# Side-chain requirements of a nanobody interface with an HNH endonuclease

The target is an HNH endonuclease from Xanthomonadaceae: MSLDLALEISRDYKKQAFLRDEGRCRYCGLDFLHSLSAFWSYTADHIVAKSVGGRDILDNVVISCKACNEALCRAGHLLTFEDRLNYIASREADRTPIYQAWCDVLGRGG

The starting nanobody, numbered sequentially along its chain, is: QVQLQESGGGLVQPGGSLRLSCAASGTISRYNIMGWYRQAPGKERELVASILPLDFTAYAESVEGRFTISRDNVKNTLYLQMNSLKPEDTAMYYCRDETTGSWGQGTQVTVSS

Modelled complex:
Amino acid sequence: MSLDLALEISRDYKKQAFLRDEGRCRYCGLDFLHSLSAFWSYTADHIVAKSVGGRDILDNVVISCKACNEALCRAGHLLTFEDRLNYIASREADRTPIYQAWCDVLGRGG
Amino acid sequence: QVQLQESGGGLVQPGGSLRLSCAASGTISRYNIMGWYRQAPGKERELVASILPLDFTAYAESVEGRFTISRDNVKNTLYLQMNSLKPEDTAMYYCRDETTGSWGQGTQVTVSS
């Protein structure tokens, strides 16, 4: 990459996080580079929320899809990456039966 | 604060090679952005190489193809392999943790016949 781009990334913790997280949601694995539409859905999720003193730094940020970010915001009390990851995993487990039912109805699945 | 210490500078003939090291006094995140800068007498300090998360690298045009930045995340050490050295490469070389803004004290590289 060019030196100018490297300097630009060095000044922007969100770009650093996107590179570190390989363009994927850290919670559900959604690939933001699958399509332009997917790319526009990414957010920077603060593990410790800014409203309670969380900082805009790389160590407090993971790349997340909007759905995961909103779900974690609604939960409101998960202050570690592991607790946030486990919460999302539980939500996916709860939603898997309805997802599979739609796959069956629309003839998509295995 | 983690402190940075450069080593490996010296006097070398044109066409020669040197390997610079930058040792950190403690653990540096492997996701920190690190850089090598140089400053020749009477000139401003300039960035010559940078290493980013997942070891993406960037180089100044004047050194691309001759210099290689790398790091050992176990040893918390940044390296600059400098090949095909020219008199124009004569400078004090500094490592920097771009993420924290910390600087090393520098190591002198002199390329002369």
């Amino acid at each position: 990459m060019s030196l100018d781009l490297a300097l630009e990334i060095s000044r922007d913790y969100k770009k650093q996080a996107f590179l570190r997280d390989e363009g994927r949601c850290r919670y559900c694995g959604l690939d933001f580079l699958h399509s332009l539409s997917a790319f526009w859905s990414y957010t920077a999720d603060h593990i410790v929320a800014k409203s309670v003193g969380g900082r805009d730094i790389l160590d407090n940020v993971v790349i997340s899809c909007k759905a995961c970010n909103e779900a974690l915001c609604r939960a409101g009390h998960l202050l570690t990456f592991e607790d946030r990851l486990n919460y999302i995993a539980s939500r996916e487990a709860d939603r898997t039966p309805i997802y599979q039912a739609w796959c069956d109805v629309l003839g998509r699945g295995g | 604060q983690v402190q940075l210490q450069e080593s490996g500078g010296g006097l070398v003939q044109p066409g020669g090679s040197l390997r610079l090291s930058c040792a950190a006094s403690g653990t540096i995140s492997r996701y920190n952005i690190m850089g090598w800068y140089r400053q020749a007498p009477g000139k401003e300090r300039e960035l010559v190489a940078s290493i980013l998360p997942l070891d993406f690298t960037a180089y100044a045009e004047s050194v691309e193809g001759r210099f290689t930045i790398s790091r050992d995340n176990v040893k918390n050490t940044l390296y600059l392999q400098m090949n095909s050295l020219k008199p124009e490469d004569t400078a004090m070389y500094y490592c920097r943790d771009e993420t924290t803004g910390s600087w090393g004290q520098g190591t002198q590289v002199t390329v002369s016949s």

All structures and effects on binding described here are a computational model's estimates, presumably reasonable but not measured.

## The CDR2 edge and CDR1

Trial 1 mutates binder Leu54, which rests against target Glu22, to Ser. Predicted affinity falls far below that of the starting design, which remains the baseline. No reliable binding mode emerges, possibly because a small polar side chain cannot replace leucine's nonpolar surface.

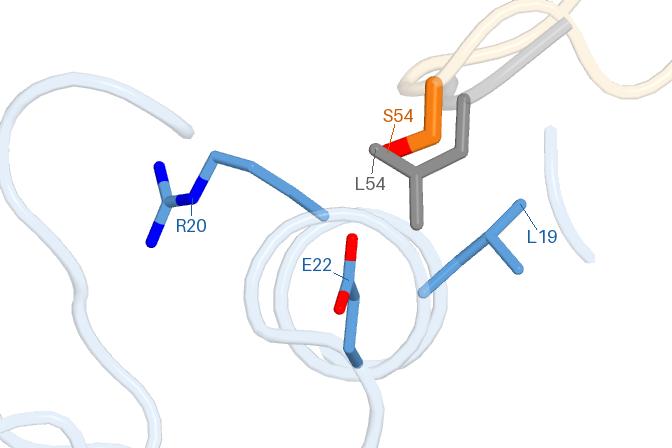
Leu54 to Ser, with the old side chain gray, the new one orange, and target Leu19, Arg20 and Glu22 blue. Throughout, dashed lines are the polar contacts of just the one model drawn; the discussion ignores those that don't recur across predictions.

Trial 2 changes binder Asn32, which has no consistent target partner, to Phe. The mutation is predicted to destabilize the complex and is dropped. The ring finds no partner either. Binder Leu54 gains target Arg20, but binder Ile33 loses target Ile9 and binder Thr57 loses its backbone hydrogen bond to target Met1, suggesting an indirect cost.

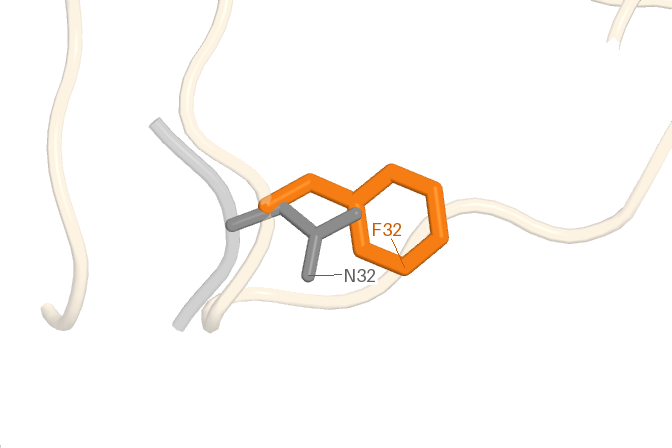
Asn32 to Phe, with no target residue near enough to draw.

Trial 3 combines Asn32 to Phe, Thr99 to Ile and Gly101 to Asp. Of the original residues, only Thr99 grazes the target, at Gln16. Predicted affinity is essentially unchanged, and the baseline stands. None of the new side chains engages steadily. The losses of trial 2 recur, perhaps offset by binder Glu98 meeting target Ser10.

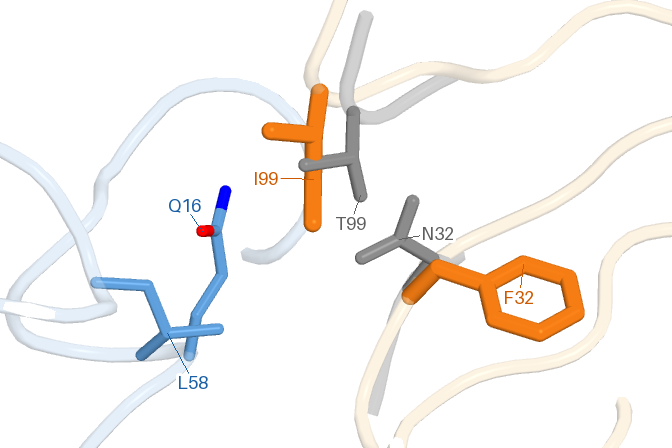
Thr99 to Ile and Asn32 to Phe, with target Gln16 and Leu58.

Trial 4 mutates binder Ile33, which lies against target Ile9, Ser10 and Gln16, to Gly. The predicted effect is about neutral, and the mutation is not kept. Glycine only brushes target Ser10 and Gln16, and binder Thr57 and Ala58 lose target Met1. In apparent compensation, binder Tyr37 hydrogen-bonds to target Arg11, while binder Tyr31 and Leu52 reach target Leu58 and Ser10, respectively.

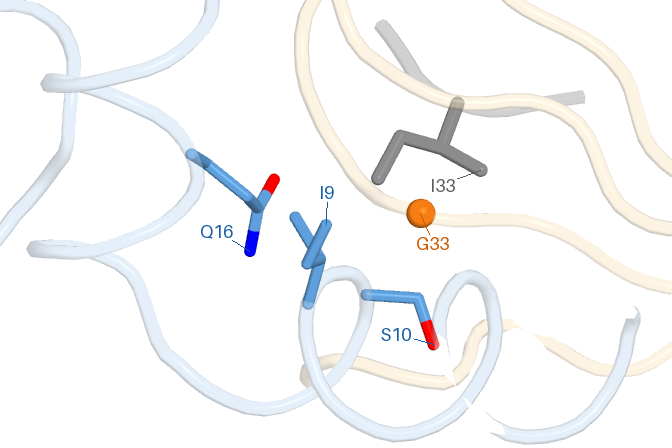
Ile33 to Gly, with target Ile9, Ser10 and Gln16.

## The three loops along the target's N-terminal region

Trial 5 joins Asn32 to Phe, Ile33 to Gly and Thr99 to Ile. Among the old residues, Ile33 supplies the only firm contacts, to target Ile9, Ser10 and Gln16. The combination is predicted to stabilize the complex and becomes the baseline.

Binder Ile99 now lies across target Arg11, Asp12 and Tyr13, binder Phe32 meets target Leu58, and binder Pro53 gains target Gln16. The gains of binder Tyr37 and Leu52 seen in trial 4 return, as do the losses at target Met1, and binder Tyr31 leaves target Arg20. Removing bulk at position 33 may let the neighboring loops settle closer, although no single mutation can be credited.

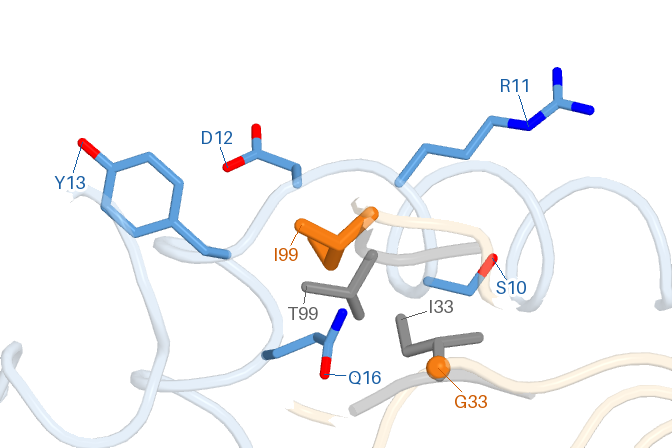
Thr99 to Ile and Ile33 to Gly, with the old binder laid onto the new pose beside target Ser10 to Tyr13 and Gln16.

Trial 6 introduces Gly33 to Ser, Phe56 to Leu and Ala58 to Leu. The glycine skims target Ser10 and Gln16, the phenylalanine covers target Met1 and Leu19, and the alanine touches target Leu3. Predicted affinity is much lower, and all three are discarded. The binder cannot be placed with confidence; crowding at the small positions or loss of the ring could be responsible.

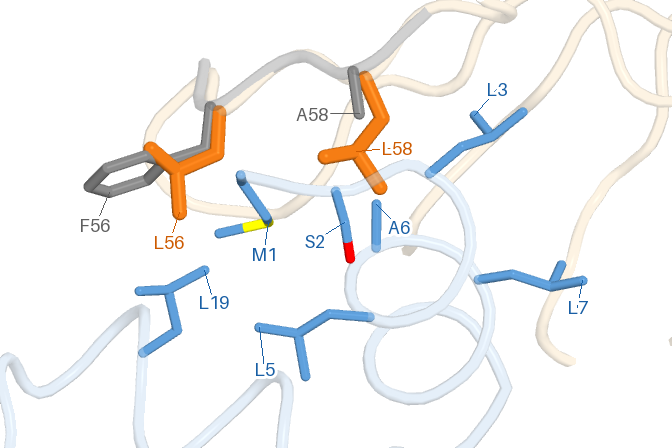
Ala58 to Leu and Phe56 to Leu, laid onto the earlier pose near target Met1, Leu3 and Leu19.

Trial 7 makes Ser50 to Asp, Leu52 to Lys and Glu98 to Gly. The serine lightly touches target Leu3, Ala6, Leu7 and Ser10. The leucine occupies a largely nonpolar patch of target Met1, Ala6, Ile9, Ser10 and Leu19, and the glutamate forms a salt bridge with target Arg11. The set is predicted to destabilize the complex severely and is rejected. No dependable structure results, plausibly because two charges enter nonpolar surroundings while an ion pair disappears.

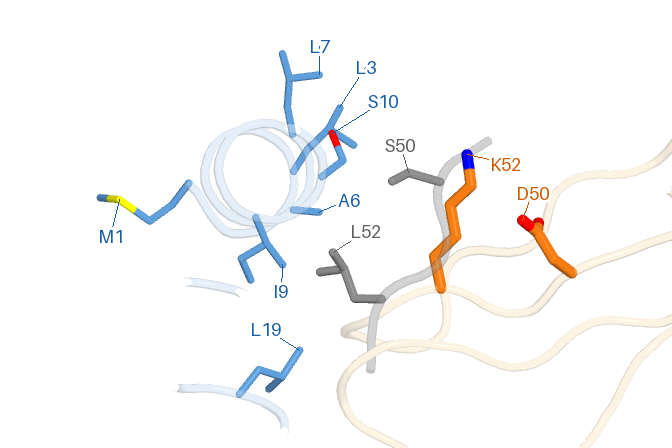
Leu52 to Lys and Ser50 to Asp, with target residues including Ala6, Leu7 and Ile9.

Trial 8 tests Tyr31 to Phe, Gly33 to Tyr and Phe56 to Ile. Binder Tyr31 has no steady partner, the glycine sits by target Ser10 and Gln16, and Phe56 contacts target Met1 and Leu19. Predicted affinity drops sharply, so the baseline holds.

Binder Tyr33 touches target Ser10, Gln16 and Leu19 and hydrogen-bonds to the Gln16 backbone. Binder Ile56 retains both partners, and Phe31 has none. However, binder Phe32 loses target Leu58, binder Leu52 loses target Ser10, and binder Pro53 trades target Gln16 for Leu19. The new tyrosine may gain its contacts at its neighbors' expense.

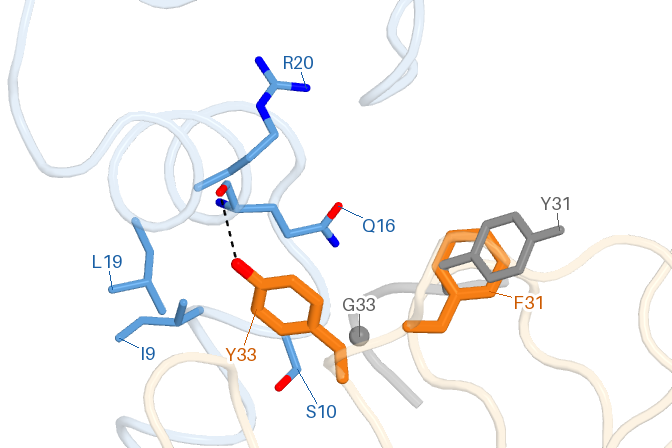
Gly33 to Tyr and Tyr31 to Phe, with target residues including Ser10, Gln16 and Leu19.

Trial 9 combines Gly33 to Val, Ser50 to Asp and Pro53 to Glu. The first two positions make only glancing contacts, whereas the proline rests on target Gln16 and Arg20. Strong destabilization is predicted, and nothing is retained. With no credible pose, the cause is uncertain, but proline's rigid ring may matter more than a possible ion pair with target Arg20.

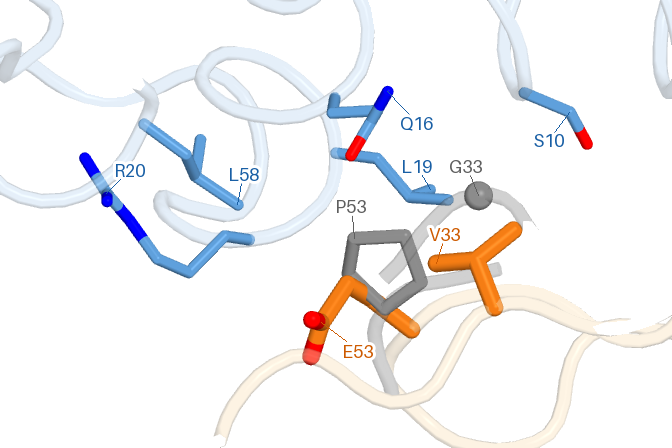
Pro53 to Glu and Gly33 to Val, with target residues including Ser10, Gln16 and Arg20.

## CDR2 and the nonpolar patch

Trial 10 mutates binder Leu52, seated among target Met1, Ala6, Ile9, Ser10 and Leu19, to Met. Predicted affinity is lower, and leucine stays. Methionine keeps these partners except Leu19, while binder Tyr31 picks up target Leu58. A branched side chain seems to fill the patch better than a flexible, linear one.

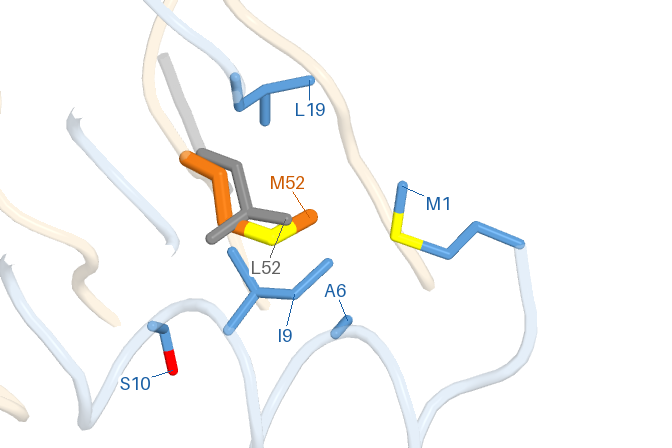
Leu52 to Met, with target Met1, Ala6, Ile9, Ser10 and Leu19.

Trial 11 repeats Leu52 to Met on that patch, adding Tyr59 to Asn and Ile99 to Arg. The tyrosine grazes target Leu3, and the isoleucine spans target Arg11 to Tyr13. The variant has far lower predicted affinity and is set aside. Its placement is unresolved, though an arginine beside target Arg11 could add repulsion to the cost of methionine.

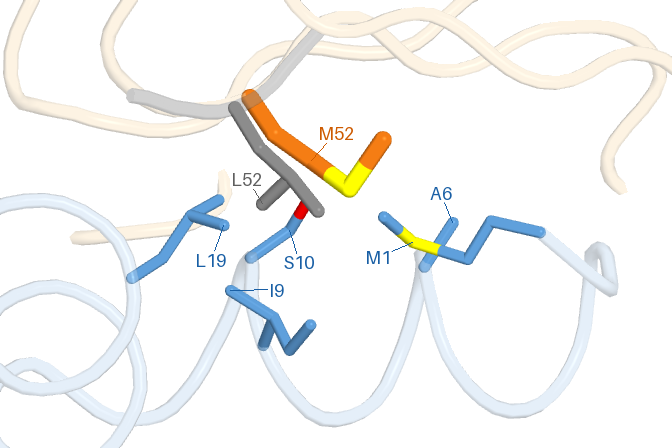
Leu52 to Met in the triple mutant, with target Met1, Ala6, Ile9, Ser10 and Leu19.

Trial 12 shortens binder Leu52, on the same patch, to Ala. This alone is predicted to destabilize the complex greatly, and the baseline is unchanged. No convincing binding mode remains, suggesting that a methyl group cannot span the patch and that leucine serves as an anchor.

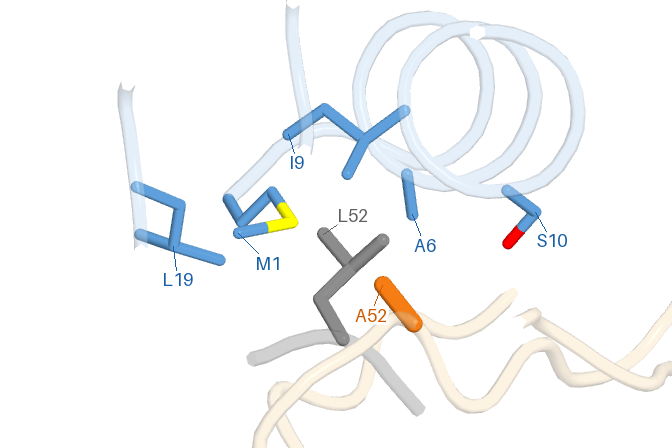
Leu52 to Ala, with target Met1, Ala6, Ile9, Ser10 and Leu19.

Trial 13 makes Thr27 to Tyr, Leu52 to Thr and Pro53 to Leu. The old residues respectively brush target Arg55, fill the patch, and meet target Gln16 and Arg20. Predicted affinity is much lower, so none is adopted. The complex is poorly defined. A shorter, more polar residue at position 52 is a likely liability, although its effect is not isolated.

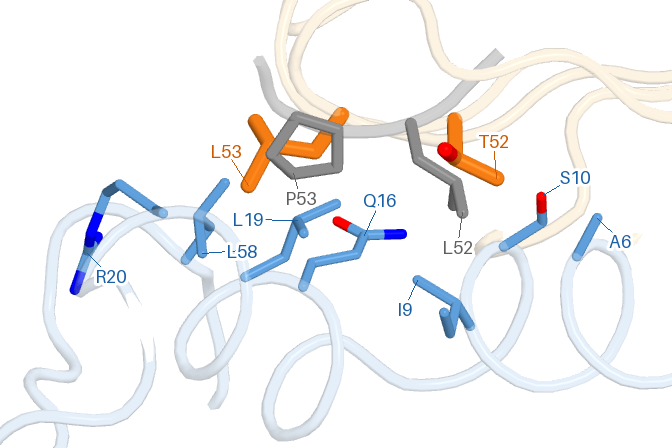
Leu52 to Thr and Pro53 to Leu, with target residues including Ile9, Gln16 and Arg20.

## CDR1 and the surrounding loop contacts

Trial 14 introduces Thr27 to Trp, Phe32 to Ile and Gly33 to Leu. The threonine skims target Arg55, the phenylalanine contacts target Leu58, and the glycine borders target Ser10 and Gln16. The mutations are predicted to destabilize the complex heavily and are dropped. No trustworthy contacts can be read, but renewed bulk at position 33 may undo the arrangement reached in trial 5.

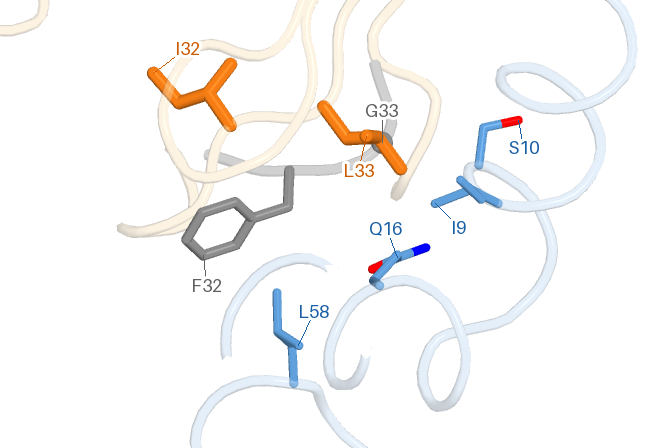
Gly33 to Leu and Phe32 to Ile, with target Ile9, Ser10, Gln16 and Leu58.

Trial 15 tests Ser29 to Ile, Ser50 to His and Tyr59 to Asp. All three original residues touch lightly: the first on target Leu58, the second around target Ala6 and Leu7, and the third on target Leu3. Predicted affinity falls steeply, leaving the baseline in place. The binder finds no clear position, perhaps because histidine crowds the helix or aspartate suits target Leu3 poorly.

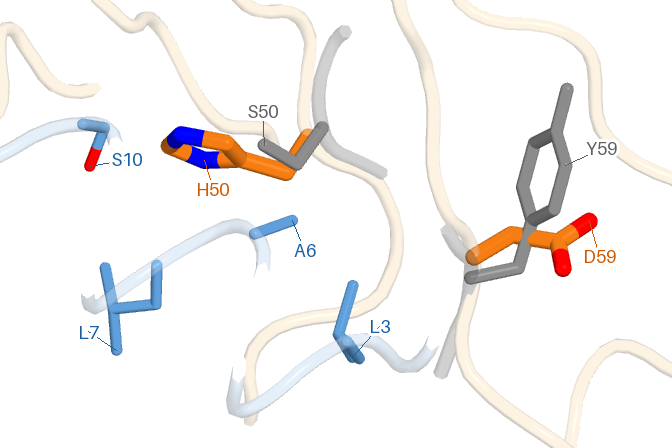
Ser50 to His and Tyr59 to Asp, with target Leu3, Ala6, Leu7 and Ser10.

Trial 16 changes binder Tyr31, which lacks a persistent target contact, to Leu. Predicted affinity is higher, and the mutation joins the baseline. Leucine has no steady partner either, so the contacts do not explain the gain.

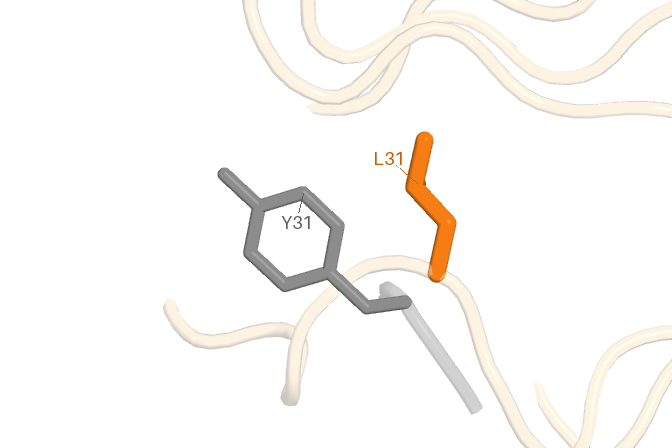
Tyr31 to Leu, with no target residue near enough to draw.

Trial 17 combines Phe32 to Leu, Ala58 to Leu and Ile99 to Leu. In this baseline the phenylalanine just reaches target Gln16, the alanine meets target Leu3, and the isoleucine covers target Arg11 to Tyr13. Large destabilization is predicted, and the set is rejected. No reliable pose is found. Since all three sites remain nonpolar, size and shape probably matter.

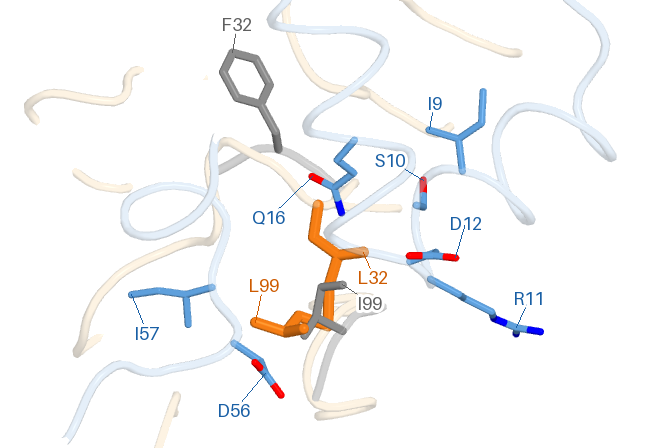
Ile99 to Leu and Phe32 to Leu, laid onto the earlier pose near target Arg11, Asp12 and Gln16.

Trial 18 makes Leu52 to Tyr, Phe56 to Asp and Arg96 to Tyr. The leucine and phenylalanine share target Met1 and Leu19, while the arginine lies near the like charge of target Arg11. Predicted affinity is far lower, and the baseline is kept. The binding mode is unresolved; disturbing the nonpolar patch may outweigh any relief of repulsion.

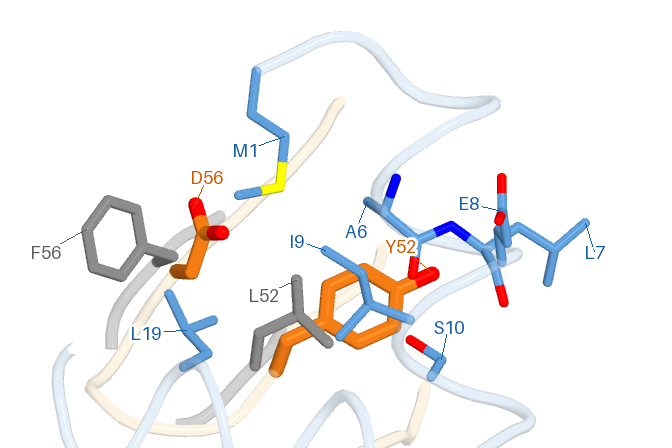
Leu52 to Tyr and Phe56 to Asp, laid onto the earlier pose near target Met1, Ala6, Ile9 and Leu19.

## The interface as a whole

The best design, from trial 16, carries Tyr31 to Leu, Asn32 to Phe, Ile33 to Gly and Thr99 to Ile. Its predicted affinity is far higher than that of the start, although confidence in the modelled interface is only moderate.

Its sequence is: QVQLQESGGGLVQPGGSLRLSCAASGTISRLFGMGWYRQAPGKERELVASILPLDFTAYAESVEGRFTISRDNVKNTLYLQMNSLKPEDTAMYYCRDEITGSWGQGTQVTVSS

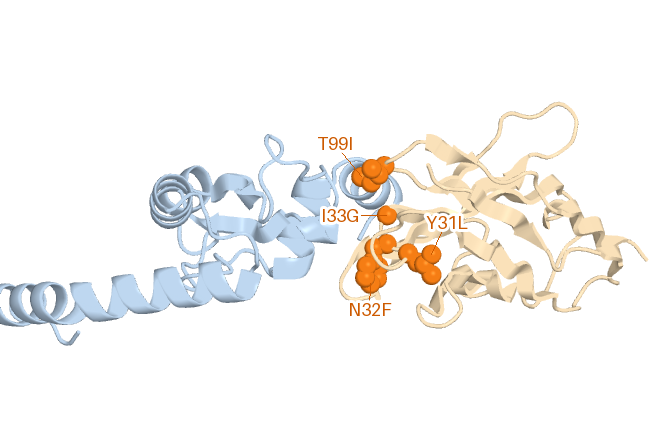
The final complex, with the target pale blue, the binder pale orange and the mutated side chains as orange spheres.

The predictions favor a nonpolar CDR2 surface against the target's N-terminal region. Single mutations support leucine at binder position 52, on target Met1, Ala6, Ile9, Ser10 and Leu19, and at position 54, beside target Glu22. Binder Leu47, Pro53, Phe56 and a small Ala58 complete this surface, and binder Glu98 pairs with target Arg11, though none of these is tested alone.

They also favor binder Gly33 together with Phe32 and Ile99, the last lying over target Arg11 to Tyr13, and leucine over tyrosine at position 31. Shortening binder Leu52 or Leu54 is disfavored. So, on the weaker evidence of combined mutations, are new charges in CDR2 and added bulk at binder positions 33, 50 and 58.